The starting design is a nanobody that sits against a bacterial macro domain-containing protein, meeting mostly loops with all three CDRs and part of its framework. Every effect described here comes from computed structures and interfaces, and none is confirmed by experiment.

Target sequence: MEKSVLQKIEIRQGDITRLEVDAIVNAANSSLLGGGGVDGAIHRAAGPELLDECRTIGGCPTGEARITGGYRLPAAHVIHTVGPVYHRMNAARAENLLAQCYVNSLTLAAAHGVRSVAFPAISCGVYGYPIADACRVAIDSSCRFLKALPAIEKVVFILFSEGDRQVYERHLASLA

Starting nanobody: EVQLVESGGGLVQAGGSLRLSCVASGITIDDFDYAWYRQPPGNERDWVATILGSTANYADSVKGRFTVSRDNAKNTLYLQMNSLEPEDTATYYCWDQGEAIWGQGTLVTVSS

Computed backbone of the complex, before any changes:
């Protein structure tokens, strides 16, 4: 993997709702109308206007992404994406759909003049995607796609736990 | 093989009604996440309705006119479309969010 692309990648532990980036990515459900986990945290921090905008968009199929304003968040935008439900399909299909989440989110980011994007661990909560496998998809697909998107200057993977951060950091180091 | 097959489309006069069916094979329709989308001629696919458990949500443009439901015994999802308008003209697709699969679509044409 090119060193110039890898230098754009940052791994953090922390709260995505507090990041000062151009866009944060929400691990959403298909309704886009909020939920638990990171989705609930993003809606609470953004305020009620986020839900109002999401209501005008409607549903979002797995693998696709939609963009909204950030409202009360430090980020200017929220990119909502719906990851695969890991155990409801074969692993190759889940991998392809998870990769689409990252690619489609970065495409929307670039189209809206976003230069820095933060991602949570998509599908790794109740959707059951194993963190090590999801990590490989997240980093590898983002790195491959960033070669085509020079306007994107930084991609942050922000994890809830130190254990998950270490999984991501080890994989990033292996690409050097 | 997992498939979703829509039927019930056709030509209808404005103000009329149609009921679309989406029959699943190779999987059992359950209380998970299913949806209807539509693609007007020359346009992108638009969300119409979602059913998750007993909860249904609708696009503003169809609210009050369309009803999504399921019959697990028949392994079928339905979209009841009432008070049809020419702007409802589209190919209608069902979507299984869990399996991430589309049906083949059924064409609905609403004439004035």
């Amino acid at each position: 993997m090119e060193k110039s692309v890898l230098q754009k990648i940052e791994i953090r532990q922390g709260d995505i709702t507090r990041l000062e980036v151009d866009a944060i990515v929400n691990a959403a459900n298909s309704s886009l109308l909020g939920g638990g986990g990171v989705d609930g945290a993003i809606h609470r921090a953004a305020g009620p206007e986020l839900l109002d905008e999401c209501r005008t968009i409607g549903g979002c199929p797995t693998g696709e992404a939609r963009i909204t304003g950030g409202y009360r968040l430090p980020a200017a935008h929220v990119i909502h994406t719906v990851g695969p439900v890991y155990h409801r399909m074969n692993a190759a299909r889940a991998e392809n759909l998870l990769a689409q989440c990252y690619v489609n989110s970065l495409t929307l980011a670039a189209a809206h003049g976003v230069r820095s994007v933060a991602f949570p661990a998509i599908s790794c909560g109740v959707y059951g995607y194993p963190i090590a496998d999801a990590c490989r998809v997240a980093i590898d697909s983002s790195c491959r796609f960033l070669k085509a998107l020079p306007a994107i200057e930084k991609v942050v993977f922000i994890l809830f736990s130190e254990g998950d951060r270490q999984v991501y950091e080890r994989h990033l180091a292996s690409l050097a | 093989e997992v498939q979703l097959v829509e039927s019930g489309g056709g030509l209808v006069q404005a103000g009329g009604s149609l009921r679309l069916s989406c029959v699943a094979s190779g999987i059992t329709i359950d209380d998970f996440d299913y949806a209807w989308y539509r693609q007007p001629p020359g346009n992108e696919r638009d969300w119409v309705a979602t059913i998750l458990g007993s909860t249904a949500n609708y696009a503003d443009s169809v609210k009050g006119r369309f009803t999504v439901s399921r019959d697990n015994a028949k392994n079928t999802l339905y979209l009841q479309m009432n008070s049809l308008e020419p702007e409802d003209t589209a190919t209608y697709y069902c979507w299984d969010q869990g399996e991430a699969i589309w049906g083949q679509g059924t064409l609905v044409t609403v004439s004035s």

Numbering is sequential along each chain and follows no antibody scheme. Binder framework residues Tyr37, Trp47 and Trp102 cover the target loop from Gly58 to Pro61, with CDR3 Trp95 against Pro61 and Thr62. CDR1 reaches target Ser30, Val85 and Arg88, the last through a salt bridge from binder Asp30. CDR2 meets target Leu33, and the CDR3 backbone hydrogen-bonds to target Arg93. The start serves as the first running best.

With T50S in place, the binder is predicted to underperform the running best by a wide margin. CDR2 Thr50 only grazes target Ser30, and serine keeps its hydroxyl while dropping a methyl group. The candidate has no reliable placement on the target, which so light a contact does not explain.

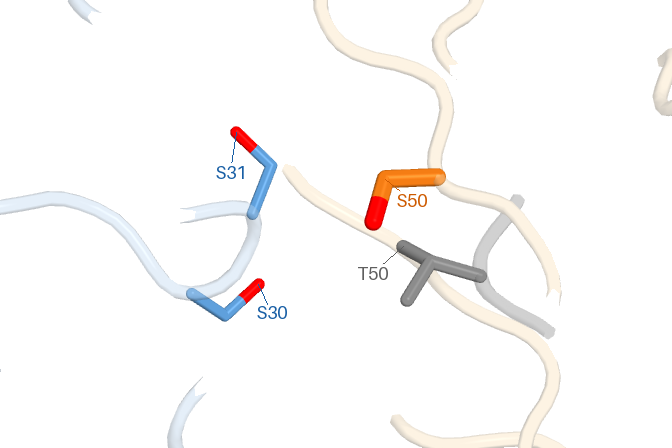
T50S near target Ser30 and Ser31, with the old side chain gray, the new one orange and target residues blue. Each close-up shows one of several predicted models, with close polar atoms joined by dashes; the text goes by what most predictions agree on, which may be fewer bonds.

Carrying Y34D/Q97R, the binder is expected to bind far worse than the running best. CDR1 Tyr34 has no steady target contact, but CDR3 Gln97 rests against target Ser30 and hydrogen-bonds to Thr62. A longer, charged arginine may not fit there, or losing the aromatic ring may unsettle the nanobody itself. No convincing complex emerges to separate these possibilities.

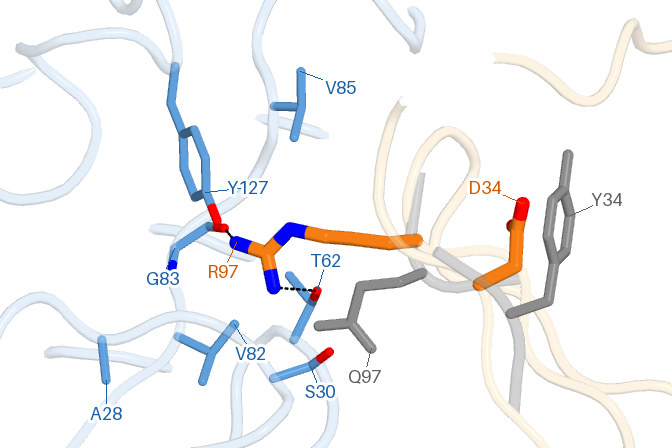
Y34D/Q97R, shown with target Ser30, Thr62, Val82 and Tyr127.

The D33E/Y34M/E99D form of the binder is modelled as gripping the target far less tightly. Its position on the target is uncertain. Lengthening CDR1 Asp33 could disturb its hydrogen bond to target Ser30, whereas CDR3 Glu99 binds target Arg93 through backbone that aspartate also has. Binder Tyr34 is again replaced, so no single substitution can be blamed.

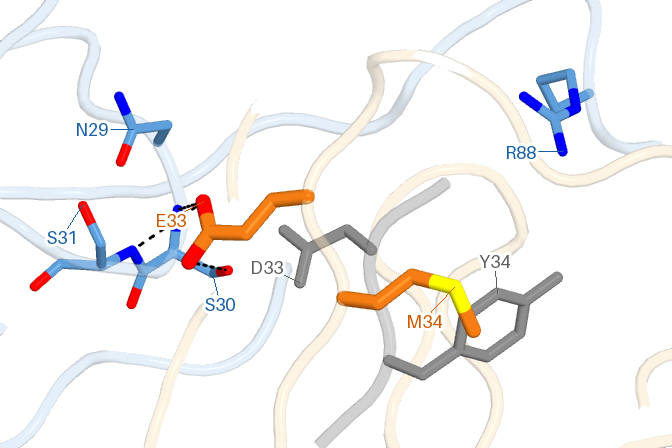
D33E and Y34M beside target Asn29, Ser30, Ser31 and Arg88.

Relative to the running best, N57T makes the nanobody a much poorer predicted binder. CDR2 Asn57 lies against target Leu33, and the threonine candidate finds no dependable pose. Threonine branches close to the backbone and lacks the amide, so it may meet this loop less well.

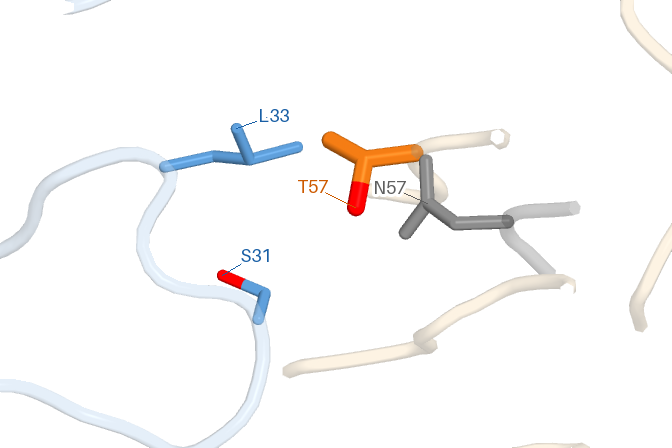
N57T next to target Ser31 and Leu33.

What G98D produces is much weaker computed binding, with no trustworthy docking. CDR3 Gly98 just brushes target Arg88 and Met89. An acid near an arginine looks attractive, but there may be too little room for it.

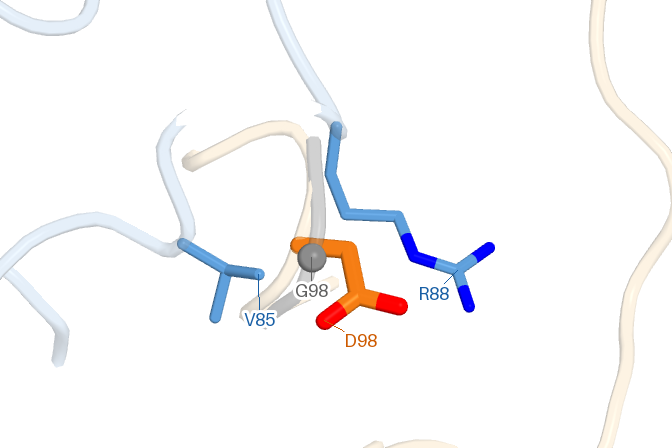
G98D with target Val85 and Arg88.

Versus the running best, the F32Y variant is predicted to be by far the weaker binder. CDR1 Phe32 leans on target Val85 and Arg88, while the tyrosine version has no settled pose. The added hydroxyl may crowd this patch or be costly to bury beside the valine.

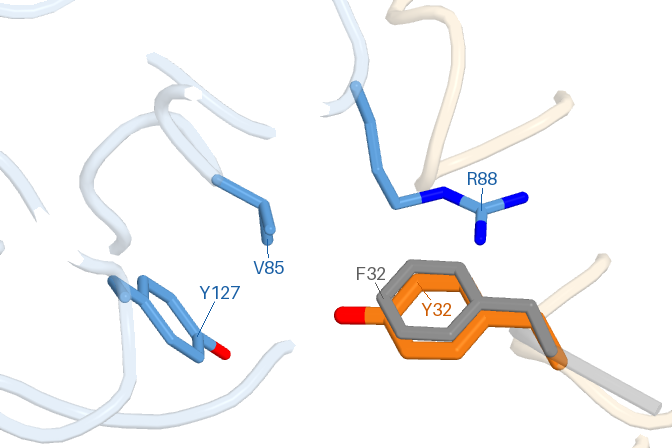
F32Y among target Val85, Arg88 and Tyr127.

With Y34K/A100Y in place, the binder is expected to fall far short of the running best. CDR3 Ala100 hydrogen-bonds to target Arg93 through its backbone, and a large ring could push that backbone away. The complex is unresolved, and the lysine replacing binder Tyr34 could equally be responsible.

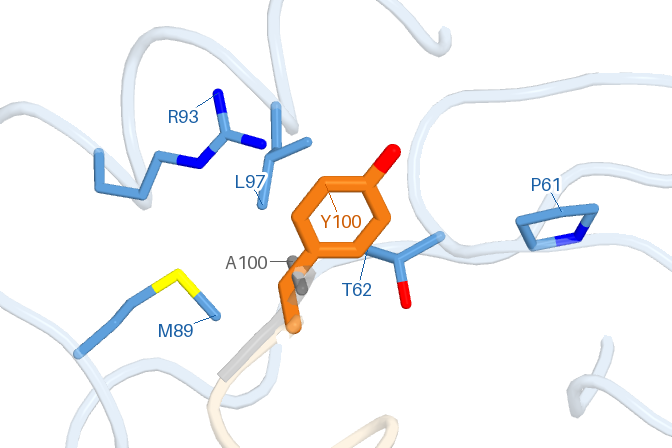
A100Y with target Pro61, Thr62, Met89, Arg93 and Leu97.

Carrying T55K/E99Y, the binder is predicted to bind far better than the running best. CDR2 position 55 has no steady target contact before or after. Binder Tyr99 keeps the backbone hydrogen bond to target Arg93 and adds packing against Arg88, whose flat, charged end suits an aromatic ring. Binder Phe32 trades target Arg88 for Tyr127, Trp47 gains target Ile57, and Thr50 gains target Ser31, while Gln97 loses its bond to target Thr62. The tyrosine is the more obvious explanation, but it is not tested alone. Both substitutions are carried forward.

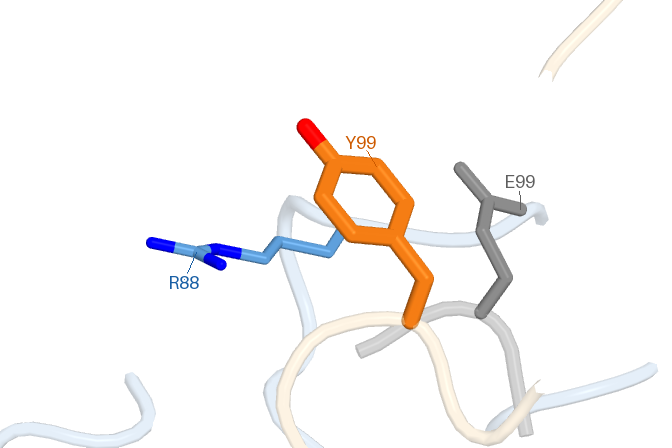
E99Y beside target Arg88.

The D33A/A56I/G98A form of the binder is modelled as gripping the target more tightly. Binder Ala33 replaces a hydrogen bond to the backbone of target Ser30 with simple packing, perhaps sparing the cost of burying a charge. Binder Gln97 also loses a hydrogen bond to that serine. CDR2 position 56 still lacks steady contact, and Ala98, like the glycine, only skims target Val85, Arg88 and Met89. The contacts do not single out a cause, and all three substitutions join the running best.

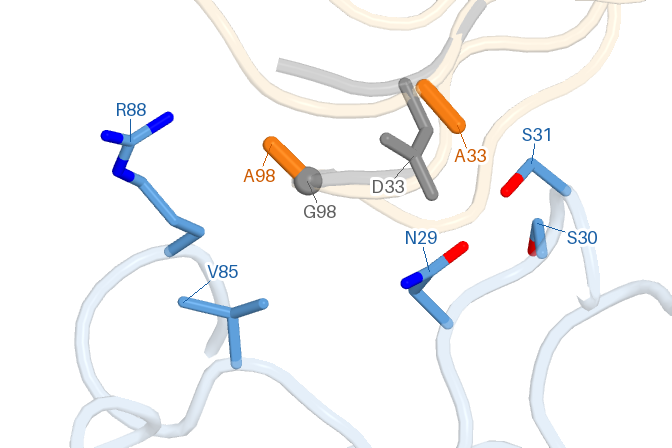
D33A and G98A with target Asn29, Ser30, Ser31, Val85 and Arg88.

Relative to the running best, A100P makes the nanobody a far poorer binder in the prediction, with no credible pose. Binder Ala100 now touches target Thr62 as well as bonding to Arg93. Proline restricts the backbone and removes its amide hydrogen, which could distort this stretch of CDR3.

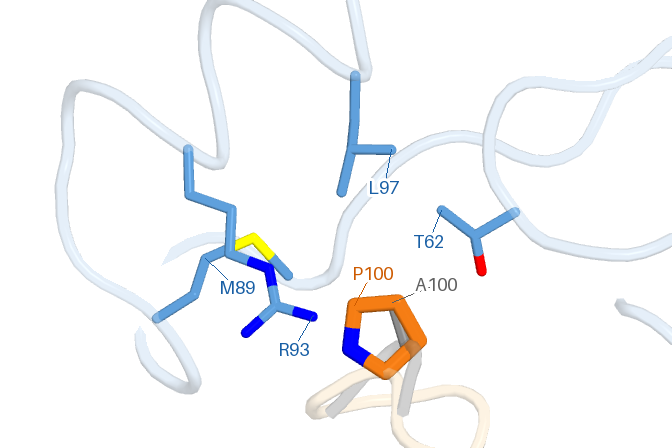
A100P near target Thr62, Met89, Arg93 and Leu97.

What W95I produces is much weaker predicted binding. Binder Trp95 lies against target Pro61 and Thr62 and, in the running best, hydrogen-bonds to Ser30. Isoleucine offers neither the broad ring nor its hydrogen-bond donor, which plausibly explains why the candidate cannot be placed reliably.

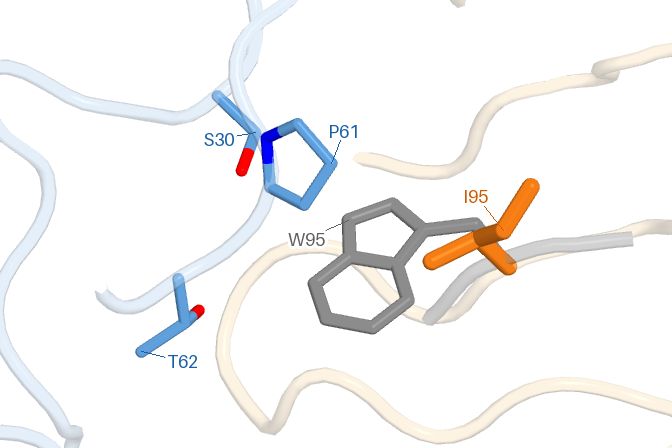
W95I laid onto the earlier design's pose, with target Ser30, Pro61 and Thr62.

Versus the running best, the T50S variant is this time predicted to be the stronger binder. Binder Ser50 touches target Ser31 just as the threonine does. Nearby, binder Asn57 gains contact with target Leu33, and Leu52 loses contact with target Ser31. The same substitution fares far worse in the starting design, so its effect evidently depends on the surrounding sequence, although the contacts do not reveal how. Ser50 is kept.

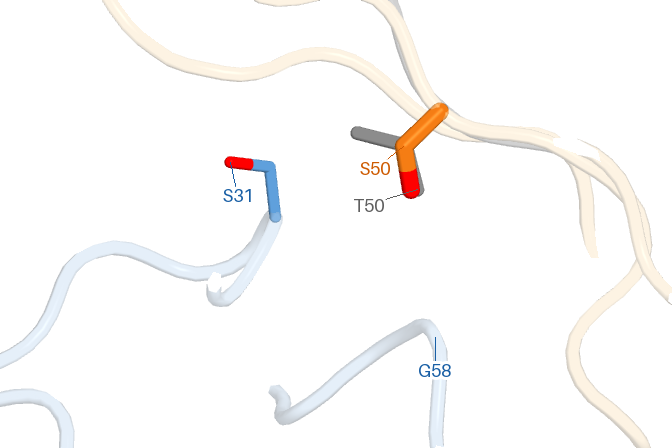
T50S with target Ser31 and Gly58.

With F32M/S50Q/A100W in place, the binder is computed to perform far below the running best. The substitutions remove the binder's ring from target Val85 and Tyr127 and add bulk beside target Ser31 and Thr62. Any of these could account for the lack of a clear binding pose.

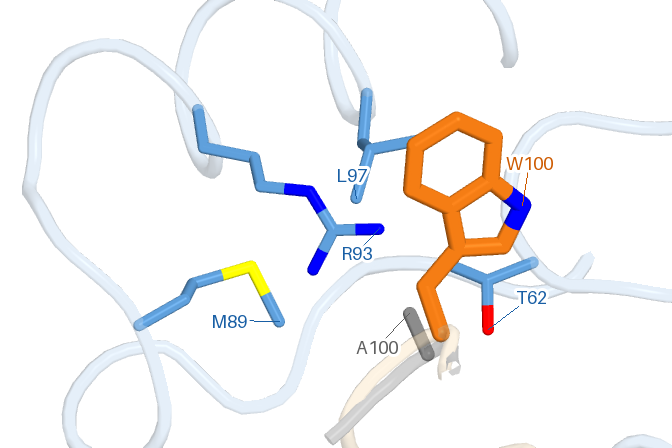
A100W laid onto the earlier design's pose, with target Thr62, Met89, Arg93 and Leu97.

Carrying F32Y/L52G, the binder is expected to bind much worse than the running best, and its docking is uncertain. CDR2 Leu52 makes only glancing contact with target Asn29, Ser31 and Gly34, though glycine could loosen the loop. F32Y alone is very unfavorable in the starting design, so this candidate says little about position 52.

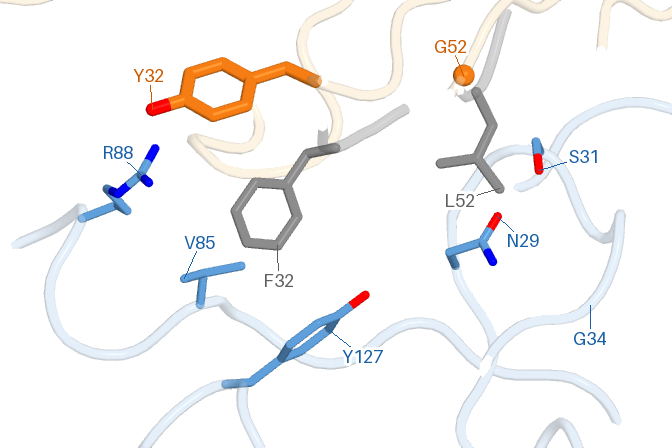
F32Y/L52G laid onto the earlier design's pose, with target Ser31, Gly34, Val85 and Tyr127.

The A98I form of the binder is predicted to grip the target far less tightly. Binder Ala98 sits at the edge of target Val85, Arg88 and Met89, and with isoleucine no firm pose appears. Since aspartate also fares badly here, size seems a likelier obstacle than charge.

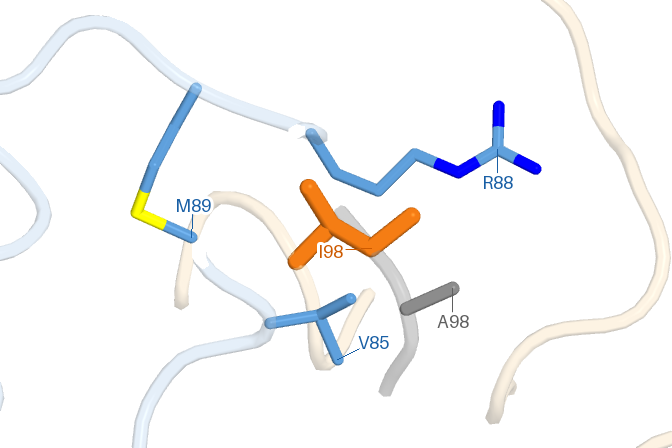
A98I beside target Val85, Arg88 and Met89.

Relative to the running best, Q97N makes the nanobody a much poorer modelled binder. Binder Gln97 now nestles against target Asn29, Ser30 and Val82, hydrogen-bonding to the Ser30 backbone and to Tyr127. Asparagine has the same amide on a shorter stem and probably cannot reach both partners. The candidate has no well-defined placement.

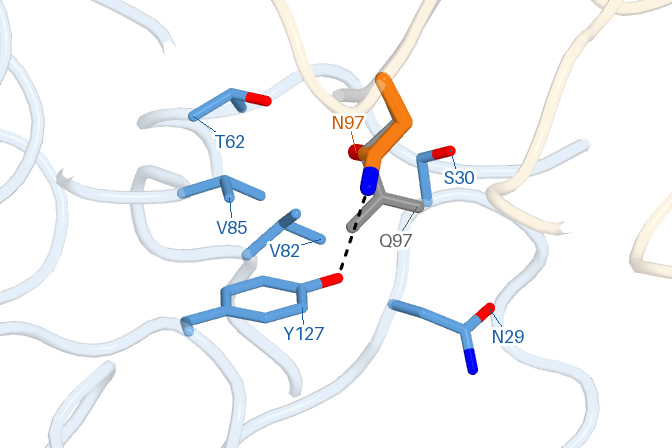
Q97N among target Asn29, Ser30, Val82 and Tyr127.

The best design overall carries D33A/T50S/T55K/A56I/G98A/E99Y. It is predicted to bind far better than the start, with a confidently modelled interface. In this complex, binder Lys55 and Asn57 both touch target Leu33, and Asn57 also hydrogen-bonds to the backbone of target Arg55.

Final nanobody: EVQLVESGGGLVQAGGSLRLSCVASGITIDDFAYAWYRQPPGNERDWVASILGSKINYADSVKGRFTVSRDNAKNTLYLQMNSLEPEDTATYYCWDQAYAIWGQGTLVTVSS

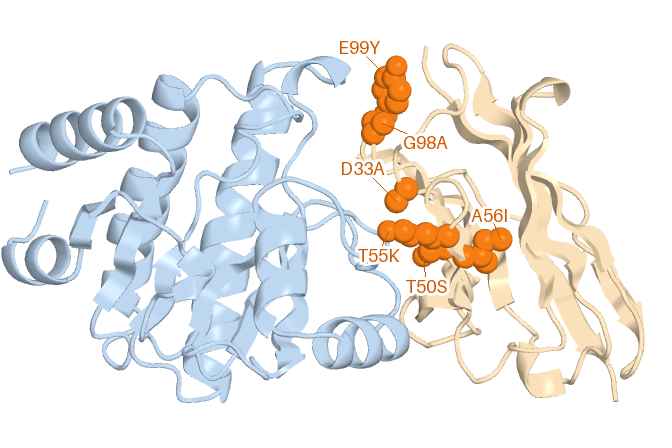
The final complex, with the target pale blue, the binder pale orange and side chains that differ from the start as orange spheres.

For this target, the predictions favor aromatic binder residues at the main contacts: Trp95 against target Pro61 and Thr62, Phe32 against Val85 and Tyr127, and Tyr99 against Arg88, though that tyrosine is only tested alongside Lys55. They also favor binder Gln97, long enough to link target Ser30 and Tyr127, and Asn57 beside target Leu33. The binder's Asp30 salt bridge and its framework contacts through Tyr37, Trp47 and Trp102 persist but are never varied.

Small side chains appear to suit binder positions 33, 98 and 100, with the backbone at 99 and 100 free to bond to target Arg93. Serine at 50 is favored only in the later background. The changes to avoid are a hydroxyl on Phe32, a shorter amide at 97, isoleucine at 95, threonine at 57, anything bulky at 98 and proline at 100. Replacing Tyr34 or enlarging Ala100 also calls for caution, though both are only tried alongside other substitutions.